Scientist: The target is a bacterial DUF2442 domain-containing protein, possibly just one domain of it, and the binder is a nanobody.

The target reads: MHEVKNALYIKEYIIEIEFENGKKKRIDFKKFLYGEVFEPLNSLKKFKNFRIDKQLGTIVWDTGADFCPDFLYSYMEKIKESQVS

The starting nanobody reads: QVQLVESGGGLVQAGGSLRLACIASGRTFSGLAMAWFRQAPGKEREFVAAIGGSREKTYYGESVKGRFTISRDNAKNTVYLQMNRLKPEDTAVYFCAASFISGSSAELERFYNFWGQGTQVTVSS

Predicted structure:
């Protein structure tokens, strides 16, 4: 189990997730923002308004959306460093 | 994209058992909440069971508690539904579903992003 400790907005739909074990990952959330619960987060205003819920151990939004921390931890995206400044 | 394929449906006599499997493919399967829903002819889709991705907490619809068991095998990207003591009322198309959620709204179909095509379960008397 890999809980999220912190999250930092980077740009566009990219958030840097820090896990309790100290690992950090920059994840582009755009490809996940579909379906009834997640689609409202295509609004950048709503997307930037996230927090860490200590009970769930992950990133959550007031819209009711969240992500499973193990999904975030195991997700592999081949992002070249030049895509994120 | 996550693709979900159900299997294990069929015809069974009342009191019998079936085990459904849902195989997920795609790079994003790990950690997804997984669920089964069912739809009988002329009825709305009904929640059956769900299992969380990371903590594997299980949830069951009232009509199946004690008879059905959901489980998952993350190494095989597969979720199972063991259905025991089947009744004619369990006859339906069973759909596998998946979501990015942590599991707190696992019984609500609007929270599921990915759906299979369904597998028919028919329970004869």
């Amino acid at each position: 189990m890999h809980e999220v400790k912190n999250a930092l907005y980077i740009k566009e739909y990219i958030i840097e997730i820090e896990f309790e074990n100290g690992k950090k990952k920059r994840i582009d959330f755009k490809k996940f923002l579909y379906g009834e619960v997640f689609e409202p987060l295509n609004s950048l205003k709503k997307f930037k308004n996230f927090r860490i819920d200590k009970q769930l151990g992950t990133i959550v939004w007031d819209t009711g959306a969240d992500f499973c921390p193990d999904f975030l931890y195991s997700y592999m995206e081949k992002i070249k460093e030049s895509q994120v400044s | 994209q996550v693709q979900l394929v159900e299997s294990g449906g069929g015809l069974v006599q009342a009191g019998g058992s079936l085990r459904l499997a849902c195989i997920a493919s795609g790079r994003t399967f790990s950690g997804l909440a997984m669920a089964w829903f069912r739809q009988a002819p002329g009825k709305e889709r009904e929640f059956v069971a769900a299992i969380g991705g990371s903590r594997e907490k299980t949830y069951y619809g009232e009509s199946v508690k004690g008879r059905f068991t959901i489980s998952r095998d993350n190494a095989k990207n597969t979720v199972y539904l063991q259905m025991n003591r089947l009744k004619p009322e369990d006859t339906a198309v069973y759909f596998c579903a998946a979501s990015f959620i942590s599991g707190s709204s696992a019984e609500l179909e609007r929270f599921y992003n990915f759906w299979g095509q369904g597998t028919q379960v028919t329970v004869s008397s």

Numbering runs sequentially along each chain, without an antibody scheme. What is the site like?

Colleague: It spans helices, strands and loops, mixing aromatic residues such as the target's Phe38 and Phe71 with acidic ones such as Asp66 and Asp70. All structures and outcomes here are computed, not measured. The starting nanobody, our first incumbent or best design so far, has no reliable docking position.

Scientist: What happens with isoleucine 101 to leucine and serine 102 to asparagine, in the nanobody's CDR3?

Colleague: Neither has known contacts beforehand. The pair is expected to reduce affinity, and with docking still uncertain, no reason is apparent.

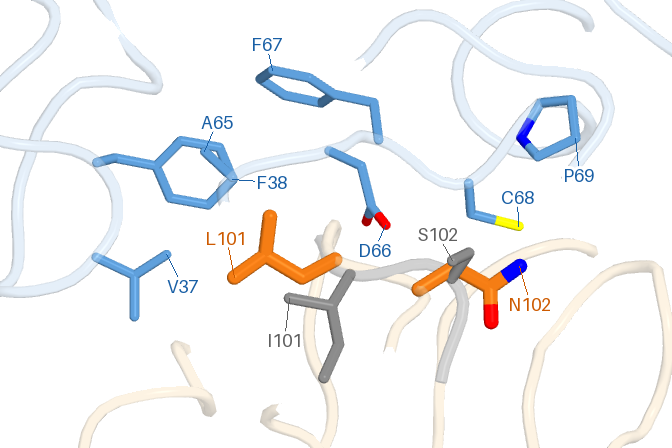
Isoleucine 101 to leucine and serine 102 to asparagine near the target's Phe38 and Asp66, with old side chains gray, new ones orange and target residues blue. In every panel, a dashed line is a polar contact in that particular model; the discussion ignores those that don't recur across predictions.

Scientist: And serine 104 to threonine with phenylalanine 111 to glycine, also in CDR3?

Colleague: Their original partners are unknown too. Affinity is expected to fall, and the design remains unplaced.

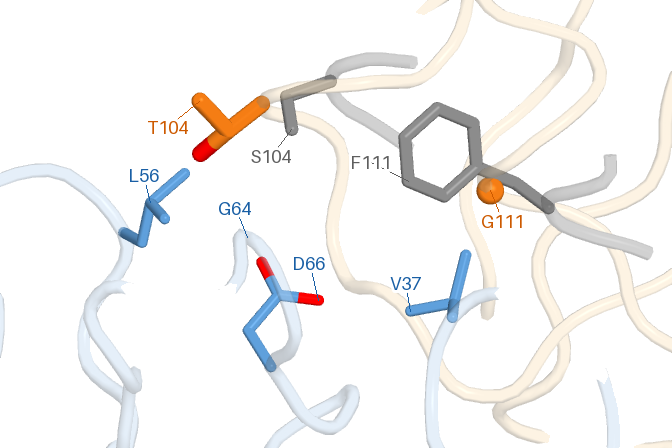
Serine 104 to threonine and phenylalanine 111 to glycine, with the target's Val37 and Asp66.

Scientist: How about serine 54 to isoleucine in CDR2, plus phenylalanine 100 to leucine in CDR3?

Colleague: Again there are no established contacts. Together they are expected to reduce affinity, with no dependable structure to explain it.

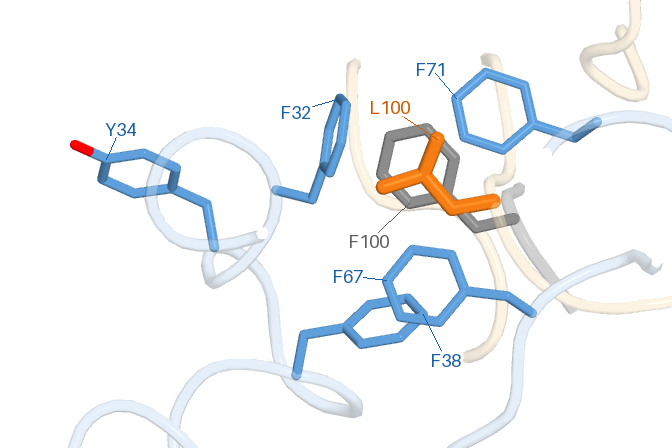
Phenylalanine 100 to leucine among the target's Phe32, Tyr34, Phe38, Phe67 and Phe71.

Scientist: What about glutamate 56 to arginine, in CDR2?

Colleague: Glu56 has no known partner. Reversing its charge leaves expected affinity about the same and docking unresolved, so the start remains the incumbent.

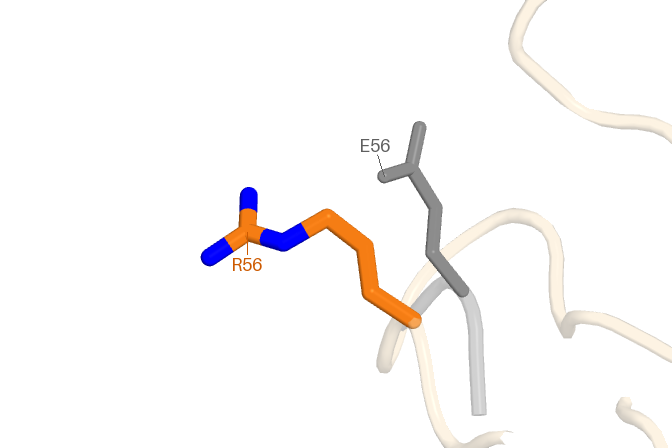
Glutamate 56 to arginine, with no target residue close enough to draw.

Scientist: And threonine 28 to leucine in CDR1, with leucine 108 to glutamate in CDR3?

Colleague: Neither has defined contacts yet. This design is expected to enhance affinity and becomes the incumbent. It now docks, with Leu28 against the target's Phe71 and Tyr75, while Glu108 finds no lasting partner. Leucine plausibly suits those rings, but neither substitution can take the credit alone.

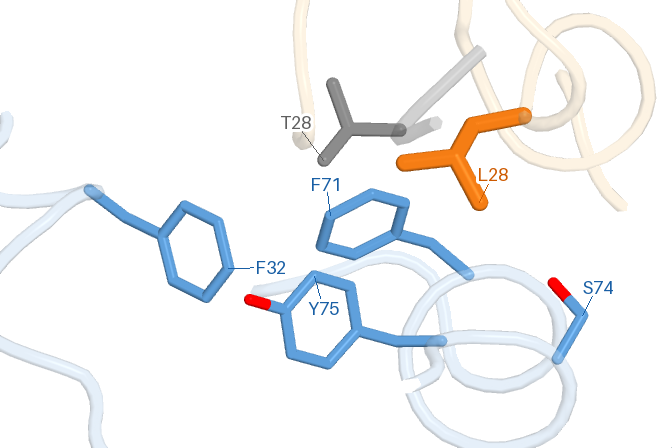
Threonine 28 to leucine beside the target's Phe71 and Tyr75.

Scientist: From there, what about phenylalanine 100 to arginine and isoleucine 101 to serine?

Colleague: Phe100 nestles among the target's Phe32, Tyr34, Phe38, Phe67 and Phe71, hydrogen bonding backbone to backbone with its Cys68. Ile101 also touches Phe38. Expected affinity drops sharply, and docking becomes uncertain. Charged and polar groups probably suit this aromatic cluster poorly.

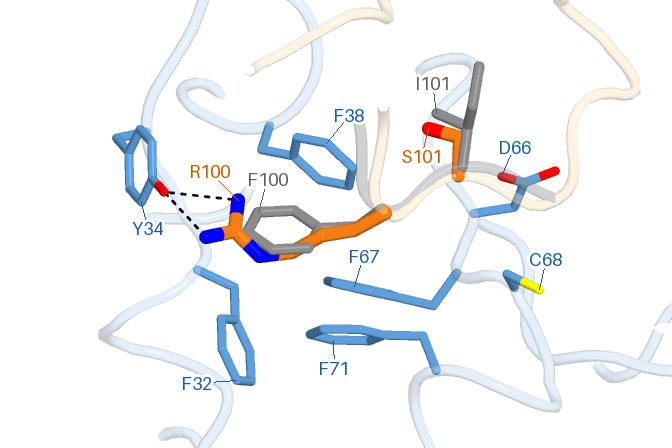
Phenylalanine 100 to arginine and isoleucine 101 to serine, with the target's Tyr34, Phe38 and Phe71.

Scientist: In CDR2, what about serine 54 to lysine with arginine 55 to tyrosine?

Colleague: Ser54 touches the target's Asp70 and hydrogen bonds to its backbone. Arg55 lies against the target's Met1 and forms a salt bridge with Glu3. The pair is expected to reduce affinity greatly. No clear placement survives, perhaps because tyrosine cannot form that bridge and lysine is too long to replace serine.

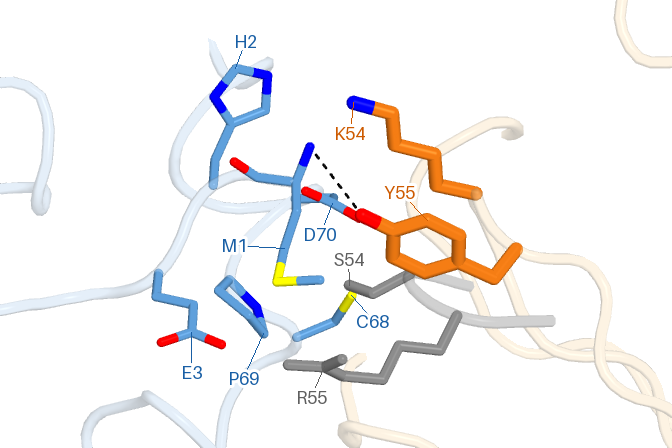
Serine 54 to lysine and arginine 55 to tyrosine, near the target's Met1, Glu3 and Asp70.

Scientist: And arginine 55 to leucine with serine 99 to alanine?

Colleague: Arg55 has those same partners, and Ser99 in CDR3 grazes the target's Phe38. A large reduction in affinity is expected, with docking unsettled. Losing the positive charge may matter again, though the alanine could contribute.

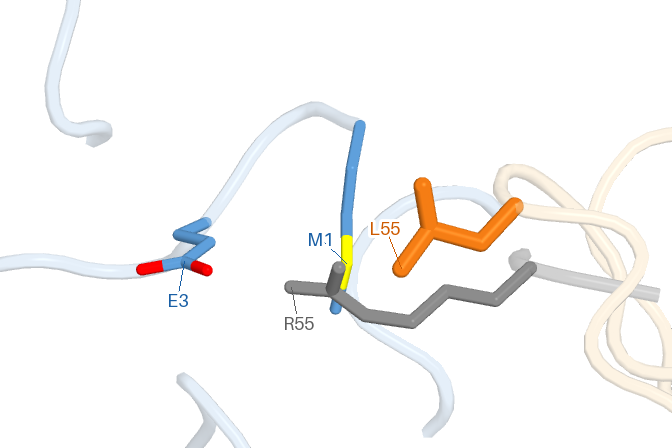
Arginine 55 to leucine beside the target's Met1 and Glu3.

Scientist: What of glycine 31 to aspartate in CDR1, with serine 102 to alanine?

Colleague: Gly31 brushes the target's Cys68 and Phe71, while Ser102 hydrogen bonds to its Asp66 through backbone and side chain. This is expected to reduce affinity steeply, and the placement is lost. Alanine lacks the hydroxyl, and aspartate brings negative charge toward an already acidic surface, so either could be responsible.

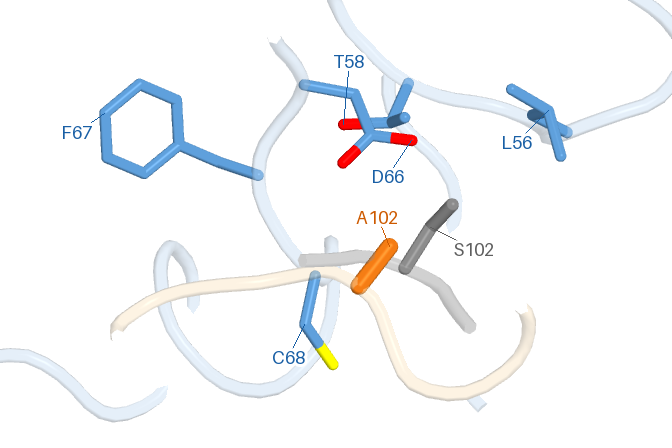
Serine 102 to alanine, with the target's Asp66 and Cys68.

Scientist: What does serine 54 to lysine do alone?

Colleague: It replaces the serine at the target's Asp70. Affinity is expected to decline, though less than with Tyr55 alongside. Docking is again uncertain, suggesting that an opposite charge cannot replace serine's short-range hydrogen bond.

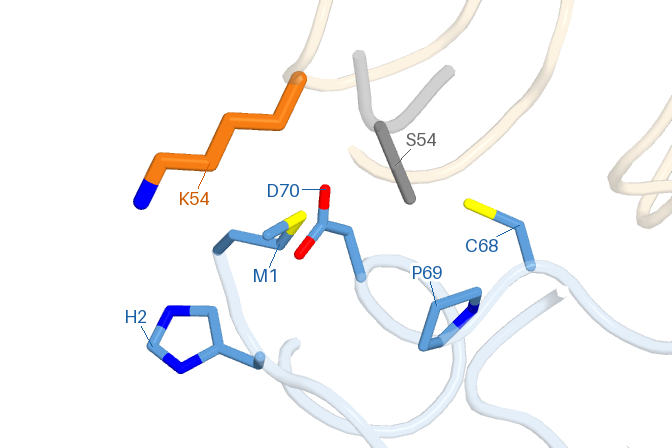
Serine 54 to lysine near the target's Pro69 and Asp70.

Scientist: And phenylalanine 111 to leucine?

Colleague: Phe111 rests on the target's Val37. The substitution is expected to reduce affinity. Leucine only skims Val37, so lost coverage may be the cause, although the nanobody's Phe114 gains contact with the target's Tyr34.

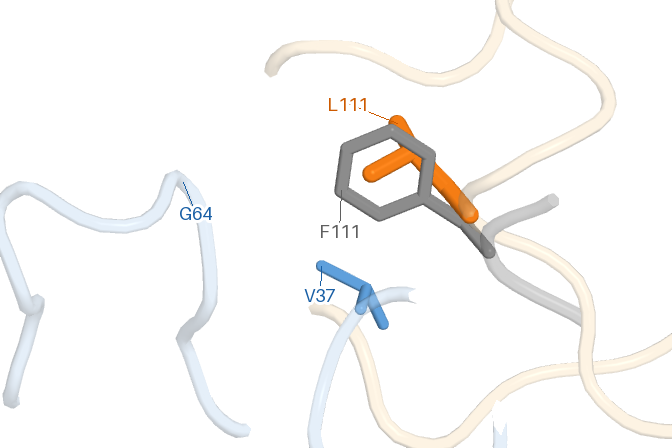
Phenylalanine 111 to leucine, with the target's Val37 and Gly64.

Scientist: How about leucine 28 to glutamine?

Colleague: Leu28 sits against the target's Phe71 and Tyr75. Expected affinity is essentially unchanged, so leucine stays. Glutamine touches Tyr75 and hydrogen bonds to its backbone. Elsewhere, the nanobody's Phe114 reaches Tyr34 and its Arg55 loses the Glu3 bridge. Position 28 apparently need not be hydrophobic.

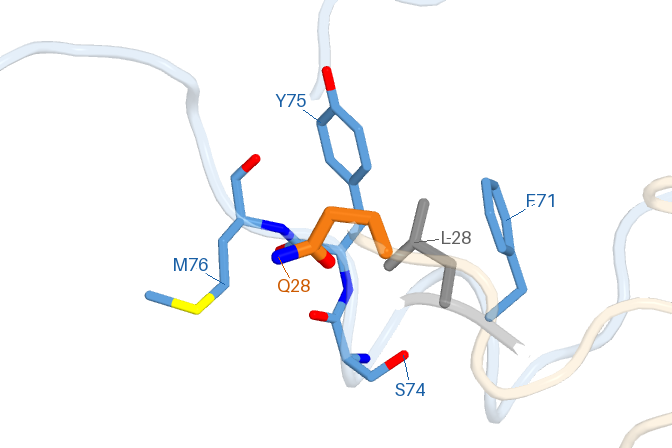
Leucine 28 to glutamine beside the target's Phe71 and Tyr75.

Scientist: What about serine 54 to glycine with asparagine 113 to tryptophan, in CDR3?

Colleague: Ser54 engages the target's Asp70, and Asn113 touches its Tyr34, hydrogen bonding to the backbone there. They are expected to reduce affinity severely, leaving no trustworthy arrangement. Glycine removes a hydroxyl, and tryptophan may be too bulky.

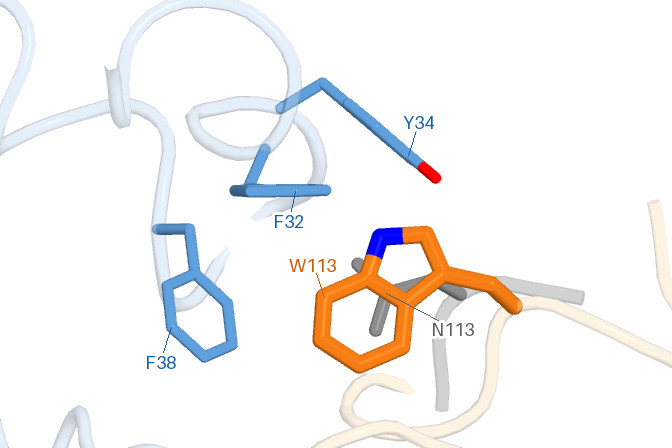
Asparagine 113 to tryptophan, with the target's Phe32, Tyr34 and Phe38.

Scientist: And glycine 53 to serine in CDR2, with isoleucine 101 to leucine?

Colleague: Gly53 lightly meets the target's Cys68, and Ile101 leans on its Phe38. Expected affinity falls a long way, and docking becomes doubtful. Such modest changes hint at a tight fit, without showing where.

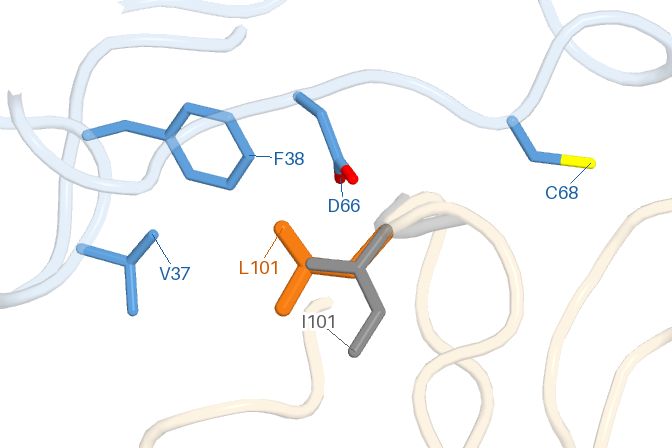
Isoleucine 101 to leucine near the target's Val37 and Phe38.

Scientist: What about phenylalanine 111 to glycine alone?

Colleague: That removes the ring covering the target's Val37. It is expected to reduce affinity greatly, more than leucine does, and the placement dissolves. This incumbent seems to depend on bulk there.

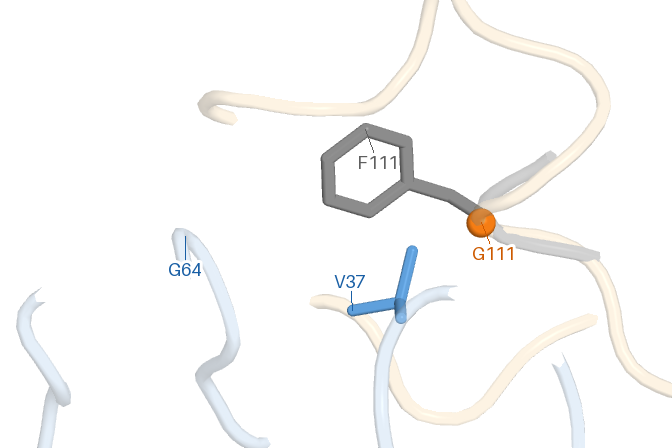
Phenylalanine 111 to glycine beside the target's Val37 and Gly64.

Scientist: And asparagine 113 to valine?

Colleague: Asn113 has its contact and hydrogen bond at the target's Tyr34. Valine is expected to enhance affinity, giving a new incumbent. It settles against the target's Phe38, while the nanobody's Phe111 reaches Gly64 and its Phe114 meets Tyr34. Compact hydrophobic packing seems worth more here than the hydrogen bond.

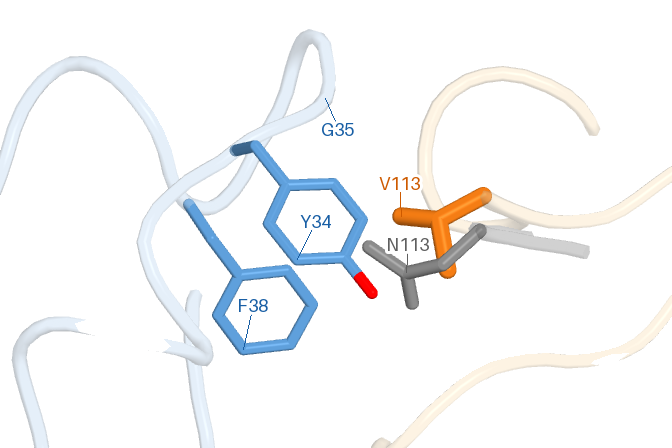
Asparagine 113 to valine, with the target's Tyr34 and Phe38.

Scientist: Next, serine 99 to isoleucine with serine 104 to aspartate?

Colleague: Ser99 grazes the target's Phe38, and Ser104 touches its Leu56. A steep loss of affinity is expected, with no reliable docking. Isoleucine may crowd the loop, or the target's Asp66 may repel the aspartate.

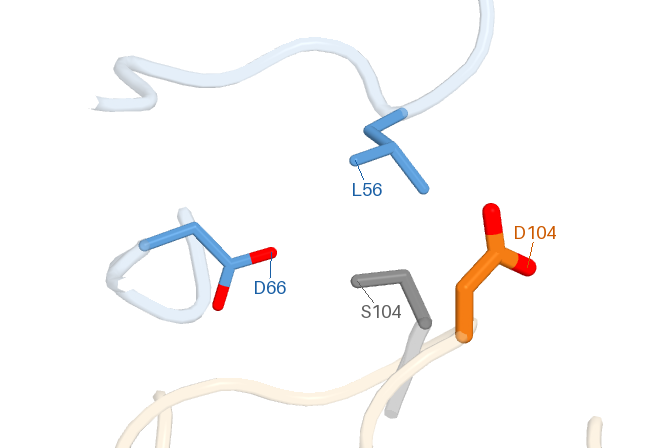
Serine 104 to aspartate near the target's Leu56 and Asp66, with the variant laid onto the incumbent's pose.

Scientist: What does serine 104 to threonine with phenylalanine 111 to glycine do in this incumbent?

Colleague: Here Ser104 touches the target's Leu56, and Phe111 its Val37 and Gly64. This time the pair is expected to enhance affinity, and both substitutions are kept. Thr104 meets Gly64 and hydrogen bonds to Asp66 through backbone and side chain, while Gly111 just brushes Val37.

The nanobody's Ser102 trades its side-chain bond to Asp66 for packing, and its Gly103 adds a backbone bond there. Its Arg110 pairs backbones with Val37. CDR3 seems to resettle so that hydrogen bonds compensate for the ring. Given the same pair's earlier result, the benefit apparently depends on the intervening substitutions.

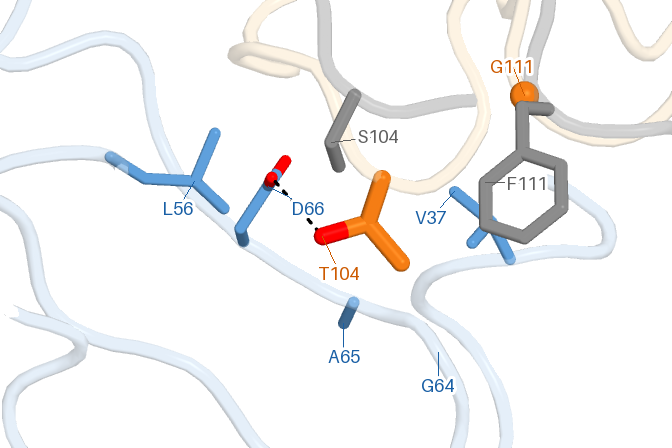
Serine 104 to threonine and phenylalanine 111 to glycine, with the target's Val37, Gly64 and Asp66.

Scientist: And glycine 31 to valine with valine 113 to isoleucine?

Colleague: Gly31 skims the target's Cys68, Asp70 and Phe71, and Val113 now touches both Tyr34 and Phe38. The design is expected to enhance affinity and becomes the incumbent. Val31 presses against Asp70 and Phe71, while Ile113 keeps valine's partners. Both may fill space better, though their contributions cannot be separated.

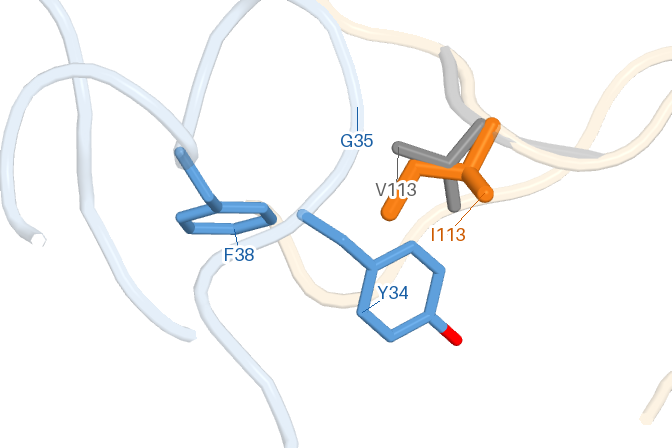
Valine 113 to isoleucine beside the target's Tyr34 and Phe38.

Scientist: Which design is best overall?

Colleague: That one, carrying Leu28, Val31, Thr104, Glu108, Gly111 and Ile113. Its interface is confidently modelled, and its expected affinity is far above the start's.

Its sequence is: QVQLVESGGGLVQAGGSLRLACIASGRLFSVLAMAWFRQAPGKEREFVAAIGGSREKTYYGESVKGRFTISRDNAKNTVYLQMNRLKPEDTAVYFCAASFISGTSAEEERGYIFWGQGTQVTVSS

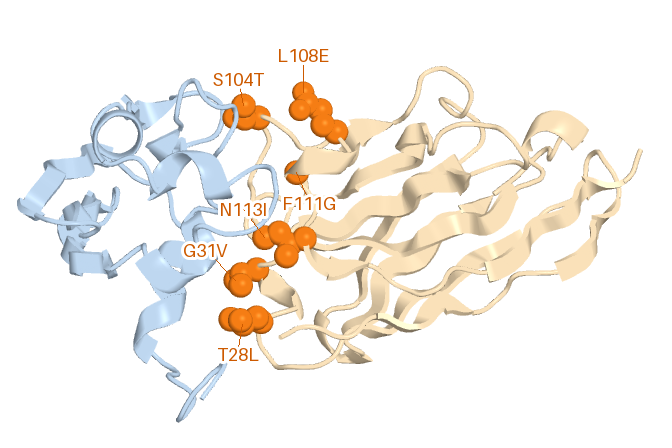
The whole final complex, with the target pale blue, the nanobody pale orange and side chains that differ from the start as orange spheres.

Scientist: So what does this target want from a binder?

Colleague: The predictions favor phenylalanine at binder position 100, within the target's aromatic cluster. Around it they favor branched hydrophobic side chains: Ile101 against Phe38, Ile113 against Tyr34 and Phe38, and Val31 against Asp70 and Phe71.

For the target's acidic residues, they favor the binder's small Ser102, Gly103 and Thr104 hydrogen bonding to Asp66, its Ser54 at Asp70, and its positive Arg55 at Glu3. The binder's Arg110 adds hydrogen bonds to the backbones of Val37 and Thr63.

They disfavor lysine at 54 and, on evidence from paired substitutions only, polar replacements at 100 and 101, aspartate at 31 or 104, uncharged residues at 55 and tryptophan at 113. Shrinking Phe111 is favored only alongside Thr104 and the earlier gains, where CDR3 finds other ways to hold the target.